The target was the UspA domain-containing protein of Cannabis sativa.

Target sequence: MATAEKPVMVLGFDHGEQSDYALEWTLDHFFVPFAPNFPFQLVIVHAIHISHPFIKQLGPAVAKERAFEMSAERVLDKTQQIFVTKSVKDVVVEVIEGEAHNVLCQTVEKHHASMLVVGNNGYGYGAIKRLFWRGVSDYCAQHAKCSVMTVKKPKIKRS

Starting nanobody (both chains numbered sequentially): QVQLAESGGGLVQPGGSLRLSCSASGGNVILYSAGWYRQAPGKQRELVASIKWYRPDYTNYADSVKGRFTISRDNVEKRVYLEMNNLKPEDTAVYYCNARTLSGEYWGQGTQVTVSS

Modelled complex:
């Protein structure tokens, strides 16, 4: 390579308010202040577990494909709105089938990432297993082969 | 606005190979899909290959190129490629890069591929 590679930051993203906040916080603190020379290549990753009753009347292959597409479109739409609002560009979005903690750790390895960002409790998954795993963010902190940052959304106050 | 730039066209003998490249630049847009179309003189533009950007194993090929052409992409560099093997004179055409985003569909200016002895 003739030029120095940017370090890669992987950010776990889902359809929840915690990940929306984590993305926005990350852009505001690590990207927006440094425009146009962003210090990281940002890779947004969304893990999909194929389990969509809305799709079940379709055949197995078609149902899996349609569920994947619907989830991907929602993620792309949400992330695009945020990127436009923040004037951040050159972001990569990946959608991968699998369990969130595995997908995040594998994506870190795939991209040789320097940092992994997750929202508070990451992907909430399996009520019984949550008692033993403390959520995706805790798993990633122990197993990812890079620095891990957990971004916590403040609780909403009643006025 | 997304801007698409093709490269890799040229003159090649039958049975030869070429690799087309298309780079996407500009704006804060995320690609949904990308593809290659071609137009031979006197003919309508036709799909050659397409790929879902977020799902690169989901590809579509014209029957006339299956097994000879391979589409792929690099999500980090925002490039799409067309590997063309075992080229035939009927593959002679202007090849256009195409990309789809939330804001619309974009086209490159085209690159000439000529297959002749």
């Amino acid at each position: 390579m003739a030029t120095a590679e940017k370090p890669v930051m992987v950010l776990g993203f889902d359809h929840g308010e915690q990940s929306d906040y984590a993305l926005e916080w990350t852009l505001d603190h690590f990207f927006v202040p440094f425009a146009p020379n962003f210090p990281f290549q940002l890779v947004i990753v969304h893990a999909i577990h194929i389990s969509h009753p809305f799709i079940k009347q379709l055949g197995p292959a078609v149902a899996k494909e349609r569920a994947f597409e619907m989830s991907a479109e929602r993620v792309l739409d949400k992330t695009q709105q945020i990127f436009v609002t923040k004037s951040v560009k050159d972001v990569v979005v990946e959608v991968i089938e699998g369990e969130a903690h595995n997908v995040l750790c594998q994506t870190v390895e795939k991209h040789h990432a320097s940092m992994l960002v997750v929202g508070n409790n990451g992907y909430g998954y399996g009520a019984i297993k949550r008692l033993f795993w403390r959520g995706v963010s805790d798993y990633c902190a122990q197993h990812a082969k890079c620095s891990v940052m957990t971004v916590k959304k403040p609780k909403i106050k009643r006025s | 606005q997304v801007q698409l730039a093709e490269s890799g066209g040229g003159l090649v003998q039958p049975g030869g190979s070429l690799r087309l490249s298309c780079s996407a630049s500009g704006g804060n847009v995320i690609l949904y899909s990308a593809g290659w179309y071609r137009q031979a003189p006197g003919k309508q533009r036709e799909l050659v290959a397409s790929i879902k950007w977020y799902r690169p194993d989901y590809t579509n090929y014209a029957d006339s190129v299956k097994g000879r052409f391979t589409i792929s992409r690099d999500n980090v560099e925002k490039r799409v490629y067309l590997e063309m093997n075992n080229l035939k004179p009927e593959d002679t055409a202007v090849y256009y890069c195409n990309a789809r985003t939330l804001s619309g569909e974009y086209w490159g200016q085209g690159t000439q591929v000529t297959v002749s002895s």

All structures and effects on binding described here were computed, and none was measured in an experiment.

## Variant 1: K52F and Y54R

The substitutions K52F and Y54R, both in the binder's CDR2, were together predicted to leave binding about the same. They exchanged a positive charge for an aromatic ring at one position and did the reverse at the other. Neither the starting nanobody nor the variant could be placed on the target with confidence, so no contacts could be assigned. The starting sequence remained the working design.

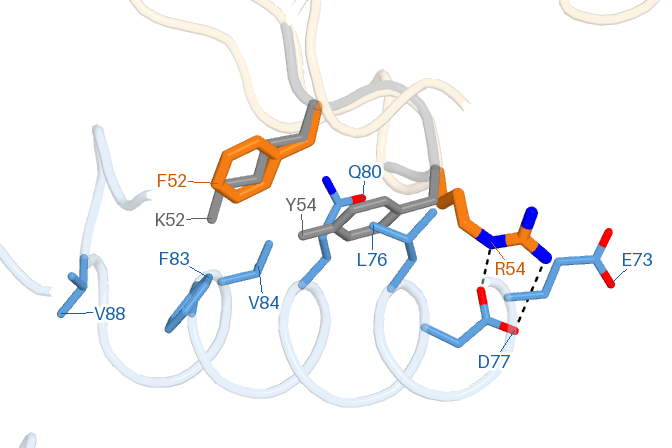
K52F and Y54R near target L76, Q80 and F83, with the earlier binder superposed on the variant's pose, old side chains in gray, new ones in orange and target residues in blue. Dashes in these pictures mark polar contacts in a single prediction; the discussion ignores those that don't recur across predictions.

## Variant 2: I30Y and R55M

Combining I30Y in CDR1 with R55M in CDR2 made no appreciable difference to predicted binding. The pair added a large ring and replaced a charged side chain with a nonpolar one, but the nanobody still lacked a reliable position on the target. Neither substitution was kept.

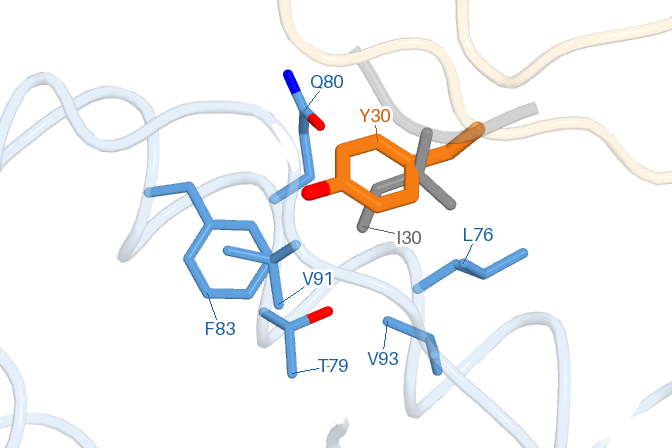
I30Y with target L76, T79, Q80, F83, V91 and V93.

## Variant 3: I30F

I30F, made alone in CDR1, was predicted to be neutral. Phenylalanine offers more nonpolar surface than isoleucine, yet the modelled complex stayed uncertain. An aromatic ring at this position was evidently not enough to establish an interface, and the working design was unchanged.

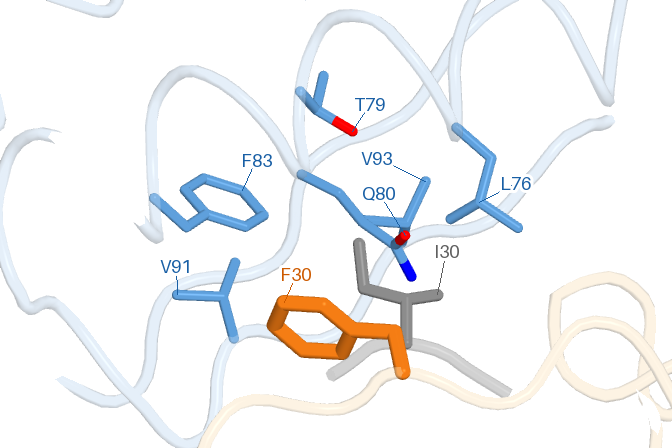
I30F with target L76, T79, Q80, F83, V91 and V93.

## Variant 4: I30L and K52R

I30L in CDR1 and K52R in CDR2 were together predicted to improve binding greatly. A well-defined complex appeared where there had been none. Binder L30 rested against target L76, Q80 and V93, between a helix and a strand, while binder R52 formed a salt bridge with target E65, further along that helix.

Both changes were chemically modest. Leucine branches one carbon further from the backbone than isoleucine, which may have suited this largely nonpolar patch. Arginine keeps the charge of lysine but presents a broader hydrogen-bonding group to a carboxylate. Because the substitutions arrived together, the gain could not be assigned to either, and both entered the working design.

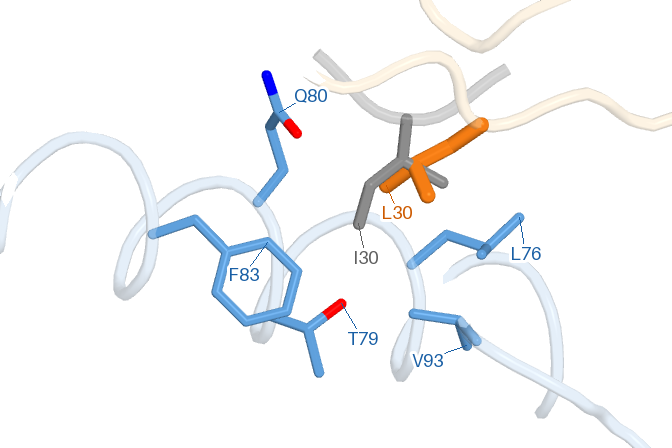
I30L with target L76, T79, Q80, F83 and V93.

## Variant 5: Y58S

The single CDR2 substitution Y58S was predicted to be severely damaging. Binder Y58 had only grazed target E65, yet with serine in its place the complex was no longer reliably modelled. So slight a contact did not explain so large an effect. The working design retained Y58.

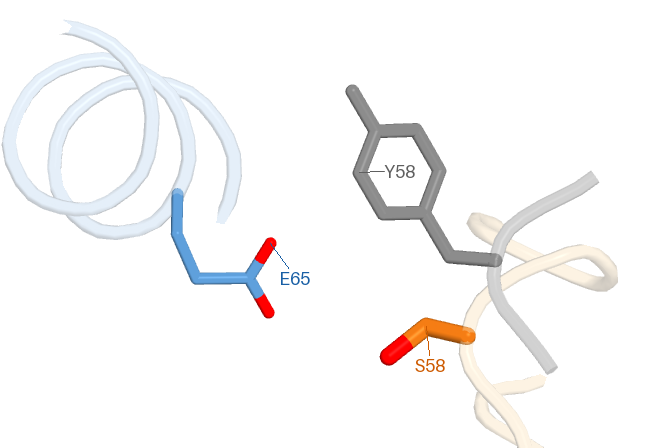
Y58S with target E65.

## Variant 6: L30F and Y32N

When L30F and Y32N were introduced together in CDR1, they were predicted to impair binding sharply. Binder L30 had contacted target L76, Q80 and V93, and binder Y32 had lain against target E73. The variant had no dependable binding mode. Phenylalanine may have been too bulky for the leucine site, or asparagine too short to replace the tyrosine's packing, and the two possibilities could not be separated. Both substitutions were dropped.

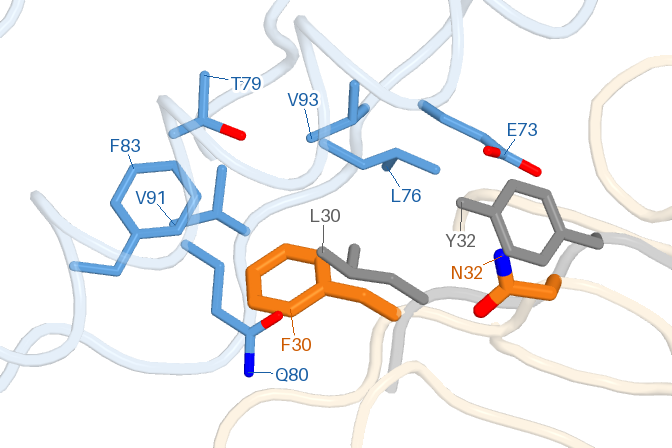
L30F and Y32N with target E73, L76, Q80, F83 and V93.

## Variant 7: N28H and Y54R

N28H in CDR1, paired with Y54R in CDR2, was predicted to be highly damaging. In the working design, binder N28 touched target F83 and K89 and hydrogen-bonded to the backbone of V88 and D90 in a target loop. Binder Y54 lay among target F68, L76, E94 and V95 and hydrogen-bonded to the backbone of V93.

After the substitutions, the nanobody could not be positioned with confidence. Arginine would bring a charge into the mostly nonpolar surroundings of the tyrosine, and histidine might not reproduce the hydrogen-bond geometry of asparagine. Either could have contributed, and neither was carried forward.

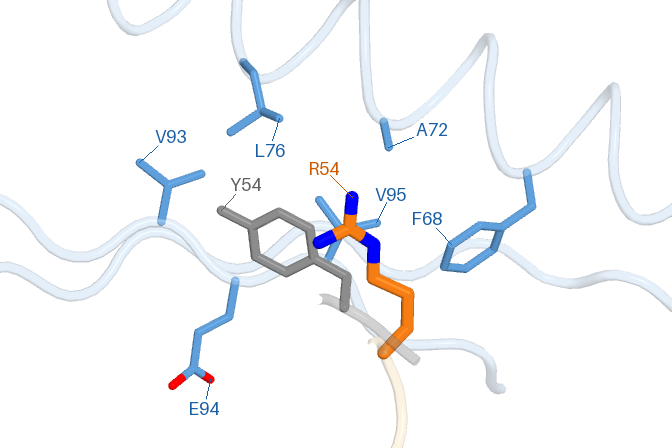
Y54R with target F68, A72, L76, V93, E94 and V95.

## Variant 8: Y32K

Y32K, a lone substitution in CDR1, was predicted to be advantageous. The tyrosine had simply packed against target E73, whereas the lysine kept that packing and added a salt bridge to the same residue. Its hydrocarbon stem and charged tip probably made it a better match for an acidic helix surface. The gain came despite the loss of the hydrogen bond between binder Y54 and the backbone of target V93. K32 joined the working design.

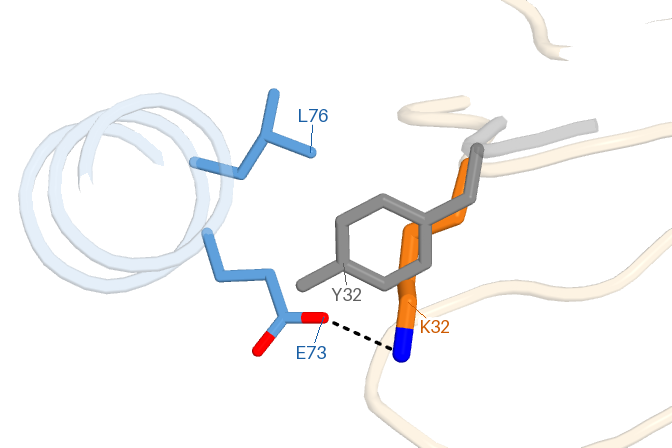
Y32K with target E73 and L76.

## Variant 9: R55K and Y58N

The CDR2 pair R55K and Y58N was predicted to impair binding severely. Binder R55 had formed salt bridges with target E65 and E97 while leaning on F68. Binder Y58 by this stage both packed against and hydrogen-bonded to target E65. No trustworthy complex was obtained for the variant.

Lysine preserved the charge, but it lacks the flat guanidinium group that lets arginine span carboxylates and lie against a ring. That difference may have mattered, as may the shorter side chain at position 58. The working design stayed as it was.

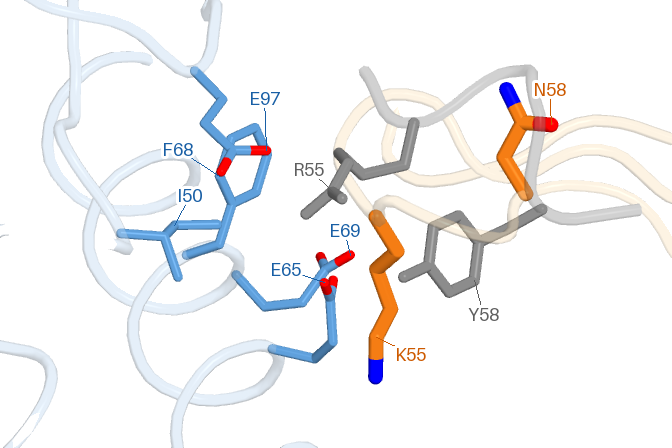
R55K and Y58N near target E65, F68, E69 and E97, with the variant superposed on the working design's pose.

## Variant 10: V29Y and Y58S

V29Y in CDR1 together with Y58S in CDR2 was predicted to improve binding. Binder V29 had made no consistent contact, and Y29 only brushed target Q80. S58 gave up the tyrosine's interactions with target E65 and formed no stable replacement.

The rest of the interface shifted. Binder N28 gained packing with target V84, the backbone of binder L30 gained a hydrogen bond to target Q80, and binder Y54 reached target A72. Meanwhile, binder R55 lost its salt bridge to target E97, binder N75 its hydrogen bond to the backbone of target V93, and binder L102 its contact with target E73.

The benefit may therefore have come from a reseating of the loops more than from either new side chain. Y58S alone had been damaging in variant 5, but here it was accompanied by Y29 and K32, so its effect appeared to depend on context. Both substitutions were adopted into the working design.

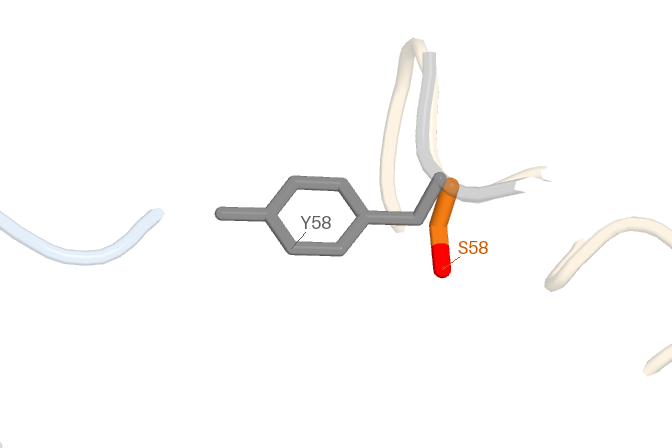
Y58S, with the earlier binder superposed on the variant's pose and no target residue near enough to be drawn.

## Variant 11: N28V and R52L

N28V in CDR1 and R52L in CDR2 were jointly predicted to be tolerated, with little net change. Binder N28 had contacted target F83, V84 and K89 and hydrogen-bonded to the backbone of V88. Binder R52 had formed salt bridges with target E65 and E69. Neither V28 nor L52 kept a persistent contact.

Binder Y29, however, now packed against target Q80, F83 and V84, which may have offset the losses. The interactions of N28 and R52 thus seemed dispensable in this background, even though they were prominent in the model. With no gain predicted, the working design kept both original residues.

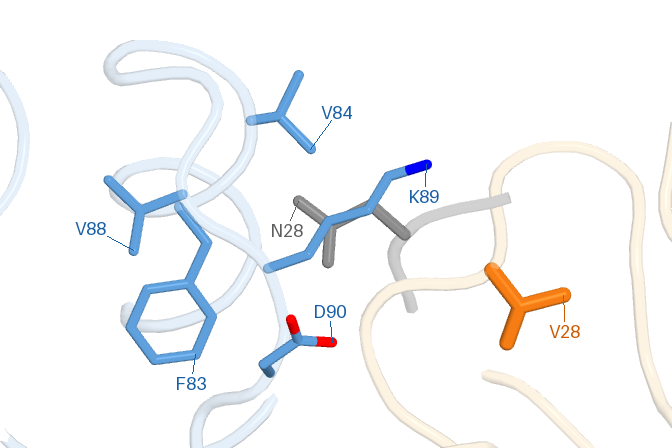
N28V with target F83, V84, V88, K89 and D90.

## Variant 12: Y54W and L102M

Y54W in CDR2 combined with L102M in CDR3 was predicted to be very damaging. Binder Y54 had nestled among target F68, A72, L76 and V95, with a hydrogen bond to E69 and a main-chain hydrogen bond to the backbone of V95. Binder L102 had rested on target L76 and D77.

The variant lost its well-defined placement. Tryptophan is wider than tyrosine and lacks its hydroxyl, while methionine is more flexible than leucine, so either may have fitted less well despite being chemically similar. Neither was retained.

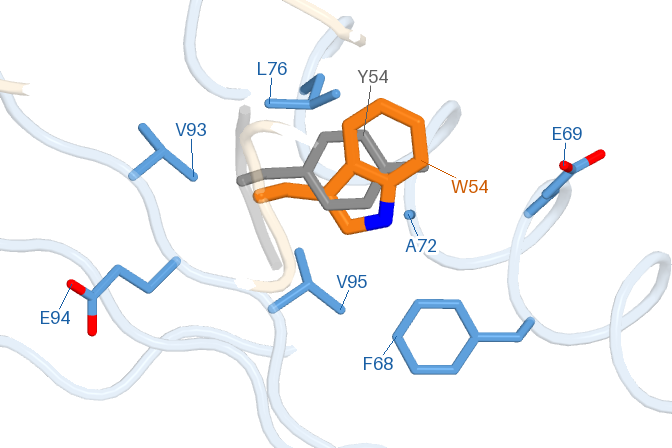
Y54W with target F68, E69, A72, L76 and V95.

## Variant 13: Y54L and L102Y

Y54L and L102Y, at the same positions, were predicted to impair binding substantially. The position of the nanobody again became uncertain. Leucine would fill less of the site between target F68 and V95 and could not offer a side-chain hydrogen bond to E69. Tyrosine at binder position 102 would need more room beside target L76 and D77. With the tryptophan result, this suggested that nonpolar character alone might not suffice at position 54, although that position was never changed by itself. The pair was discarded.

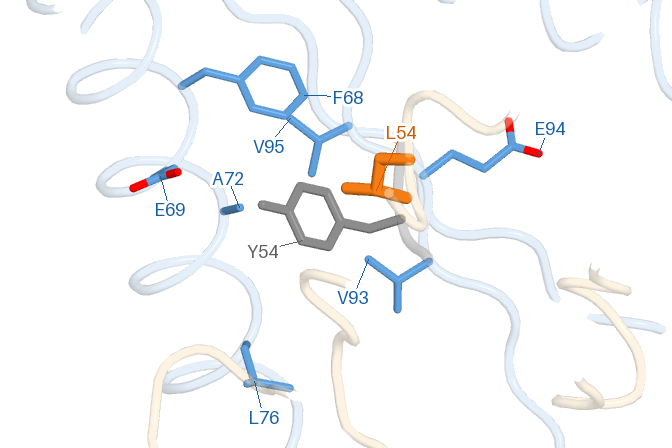
Y54L with target F68, E69, A72, L76 and V95.

## Variant 14: R55L and L102F

For R55L in CDR2 with L102F in CDR3, the predicted effect was strongly damaging. Binder R55 had paired with target E65 and lain against F68, and binder L102 had covered target L76 and D77. The variant yielded no reliable complex. Leucine at position 55 could not sustain a salt bridge, and a rigid ring at position 102 may have crowded the target helix. The working design kept R55 and L102.

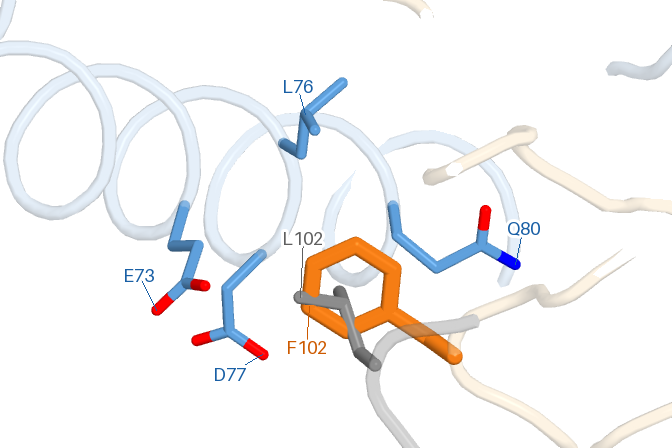
L102F with target E73, L76, D77 and Q80.

## Variant 15: L30F and L102W

L30F in CDR1 and L102W in CDR3 were predicted to impair binding markedly. Binder L30 had packed against target L76, Q80, F83 and V93, with its backbone hydrogen-bonded to Q80. Binder L102 also touched target L76, along with D77. With both leucines enlarged, the binding mode could no longer be determined. Crowding around target L76 was a plausible cause, consistent with the earlier variants carrying rings at either position. Neither substitution was kept.

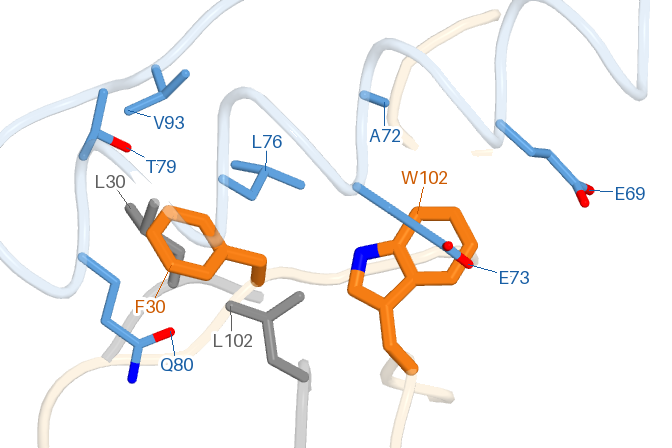
L30F and L102W with target E73, L76, T79, Q80 and V93.

## Variant 16: P56R

P56R, made alone in CDR2, was predicted to be damaging, though the complex remained defined. Binder P56 had packed against target E94. The arginine formed a salt bridge with E94 and contacted target I96 and K110, and binder R55 gained a salt bridge with target E69.

These additions brought the arginine's positive charge close to that of target K110. Repulsion there, perhaps with the loss of proline's restraint on the loop, may have outweighed the new contacts. P56 stayed in the working design.

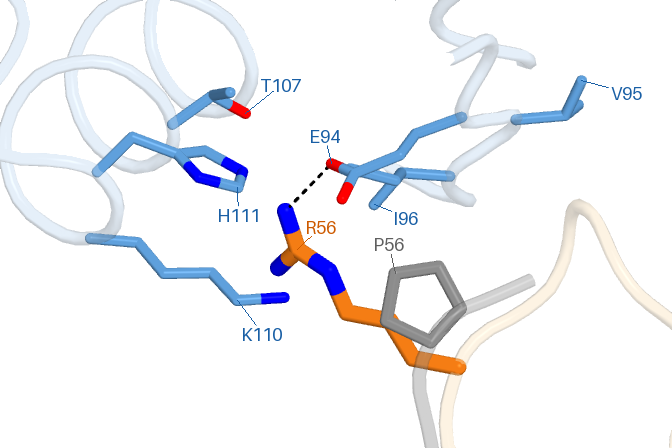
P56R with target E94, V95, I96 and K110.

## The resulting design and the target's preferences

The best design was variant 10, which carried V29Y, I30L, Y32K, K52R and Y58S. It had a confidently modelled interface and was predicted to bind far better than the starting nanobody.

Final sequence: QVQLAESGGGLVQPGGSLRLSCSASGGNYLLKSAGWYRQAPGKQRELVASIRWYRPDSTNYADSVKGRFTISRDNVEKRVYLEMNNLKPEDTAVYYCNARTLSGEYWGQGTQVTVSS

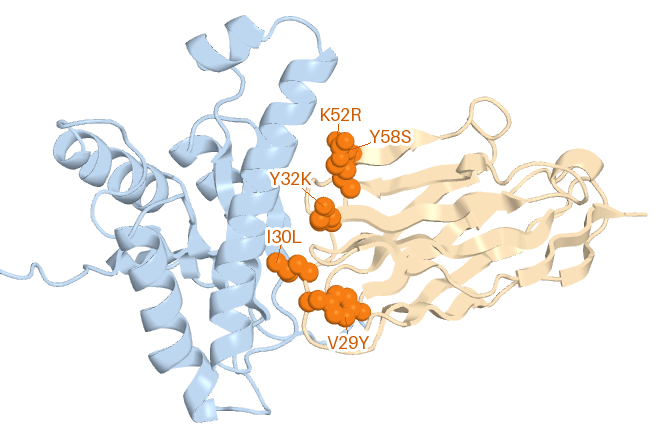
The whole final complex, with the target in pale blue, the binder in pale orange and the side chains that differ from the start as orange spheres.

The predictions favored a closely fitted nonpolar core around target L76. Binder L30 reached target Q80, F83 and V93, binder Y54 lay among F68, A72 and V95 while hydrogen-bonding to E69, and binder L102 sat beside D77. Leucine was preferred at positions 30 and 102 and tyrosine at 54, although the evidence came mostly from paired substitutions. Binder framework residues N75 and V76 added contacts with target V92 and Q41, respectively, but were not varied.

Along the acidic part of the target helix, the predictions favored long, positively charged side chains. Lysine at binder position 32, facing target E73, had the most direct support, and arginine at 55 appeared suited to target E65 and F68. Binder N28 and R52 made polar contacts but could be replaced together when Y29 was present, and serine at 58 was favorable only in combination.

The predictions argued against aromatic rings at binder positions 30 and 102, against replacing Y54 or R55 even with similar residues, and against exchanging P56 for a positive charge next to target K110.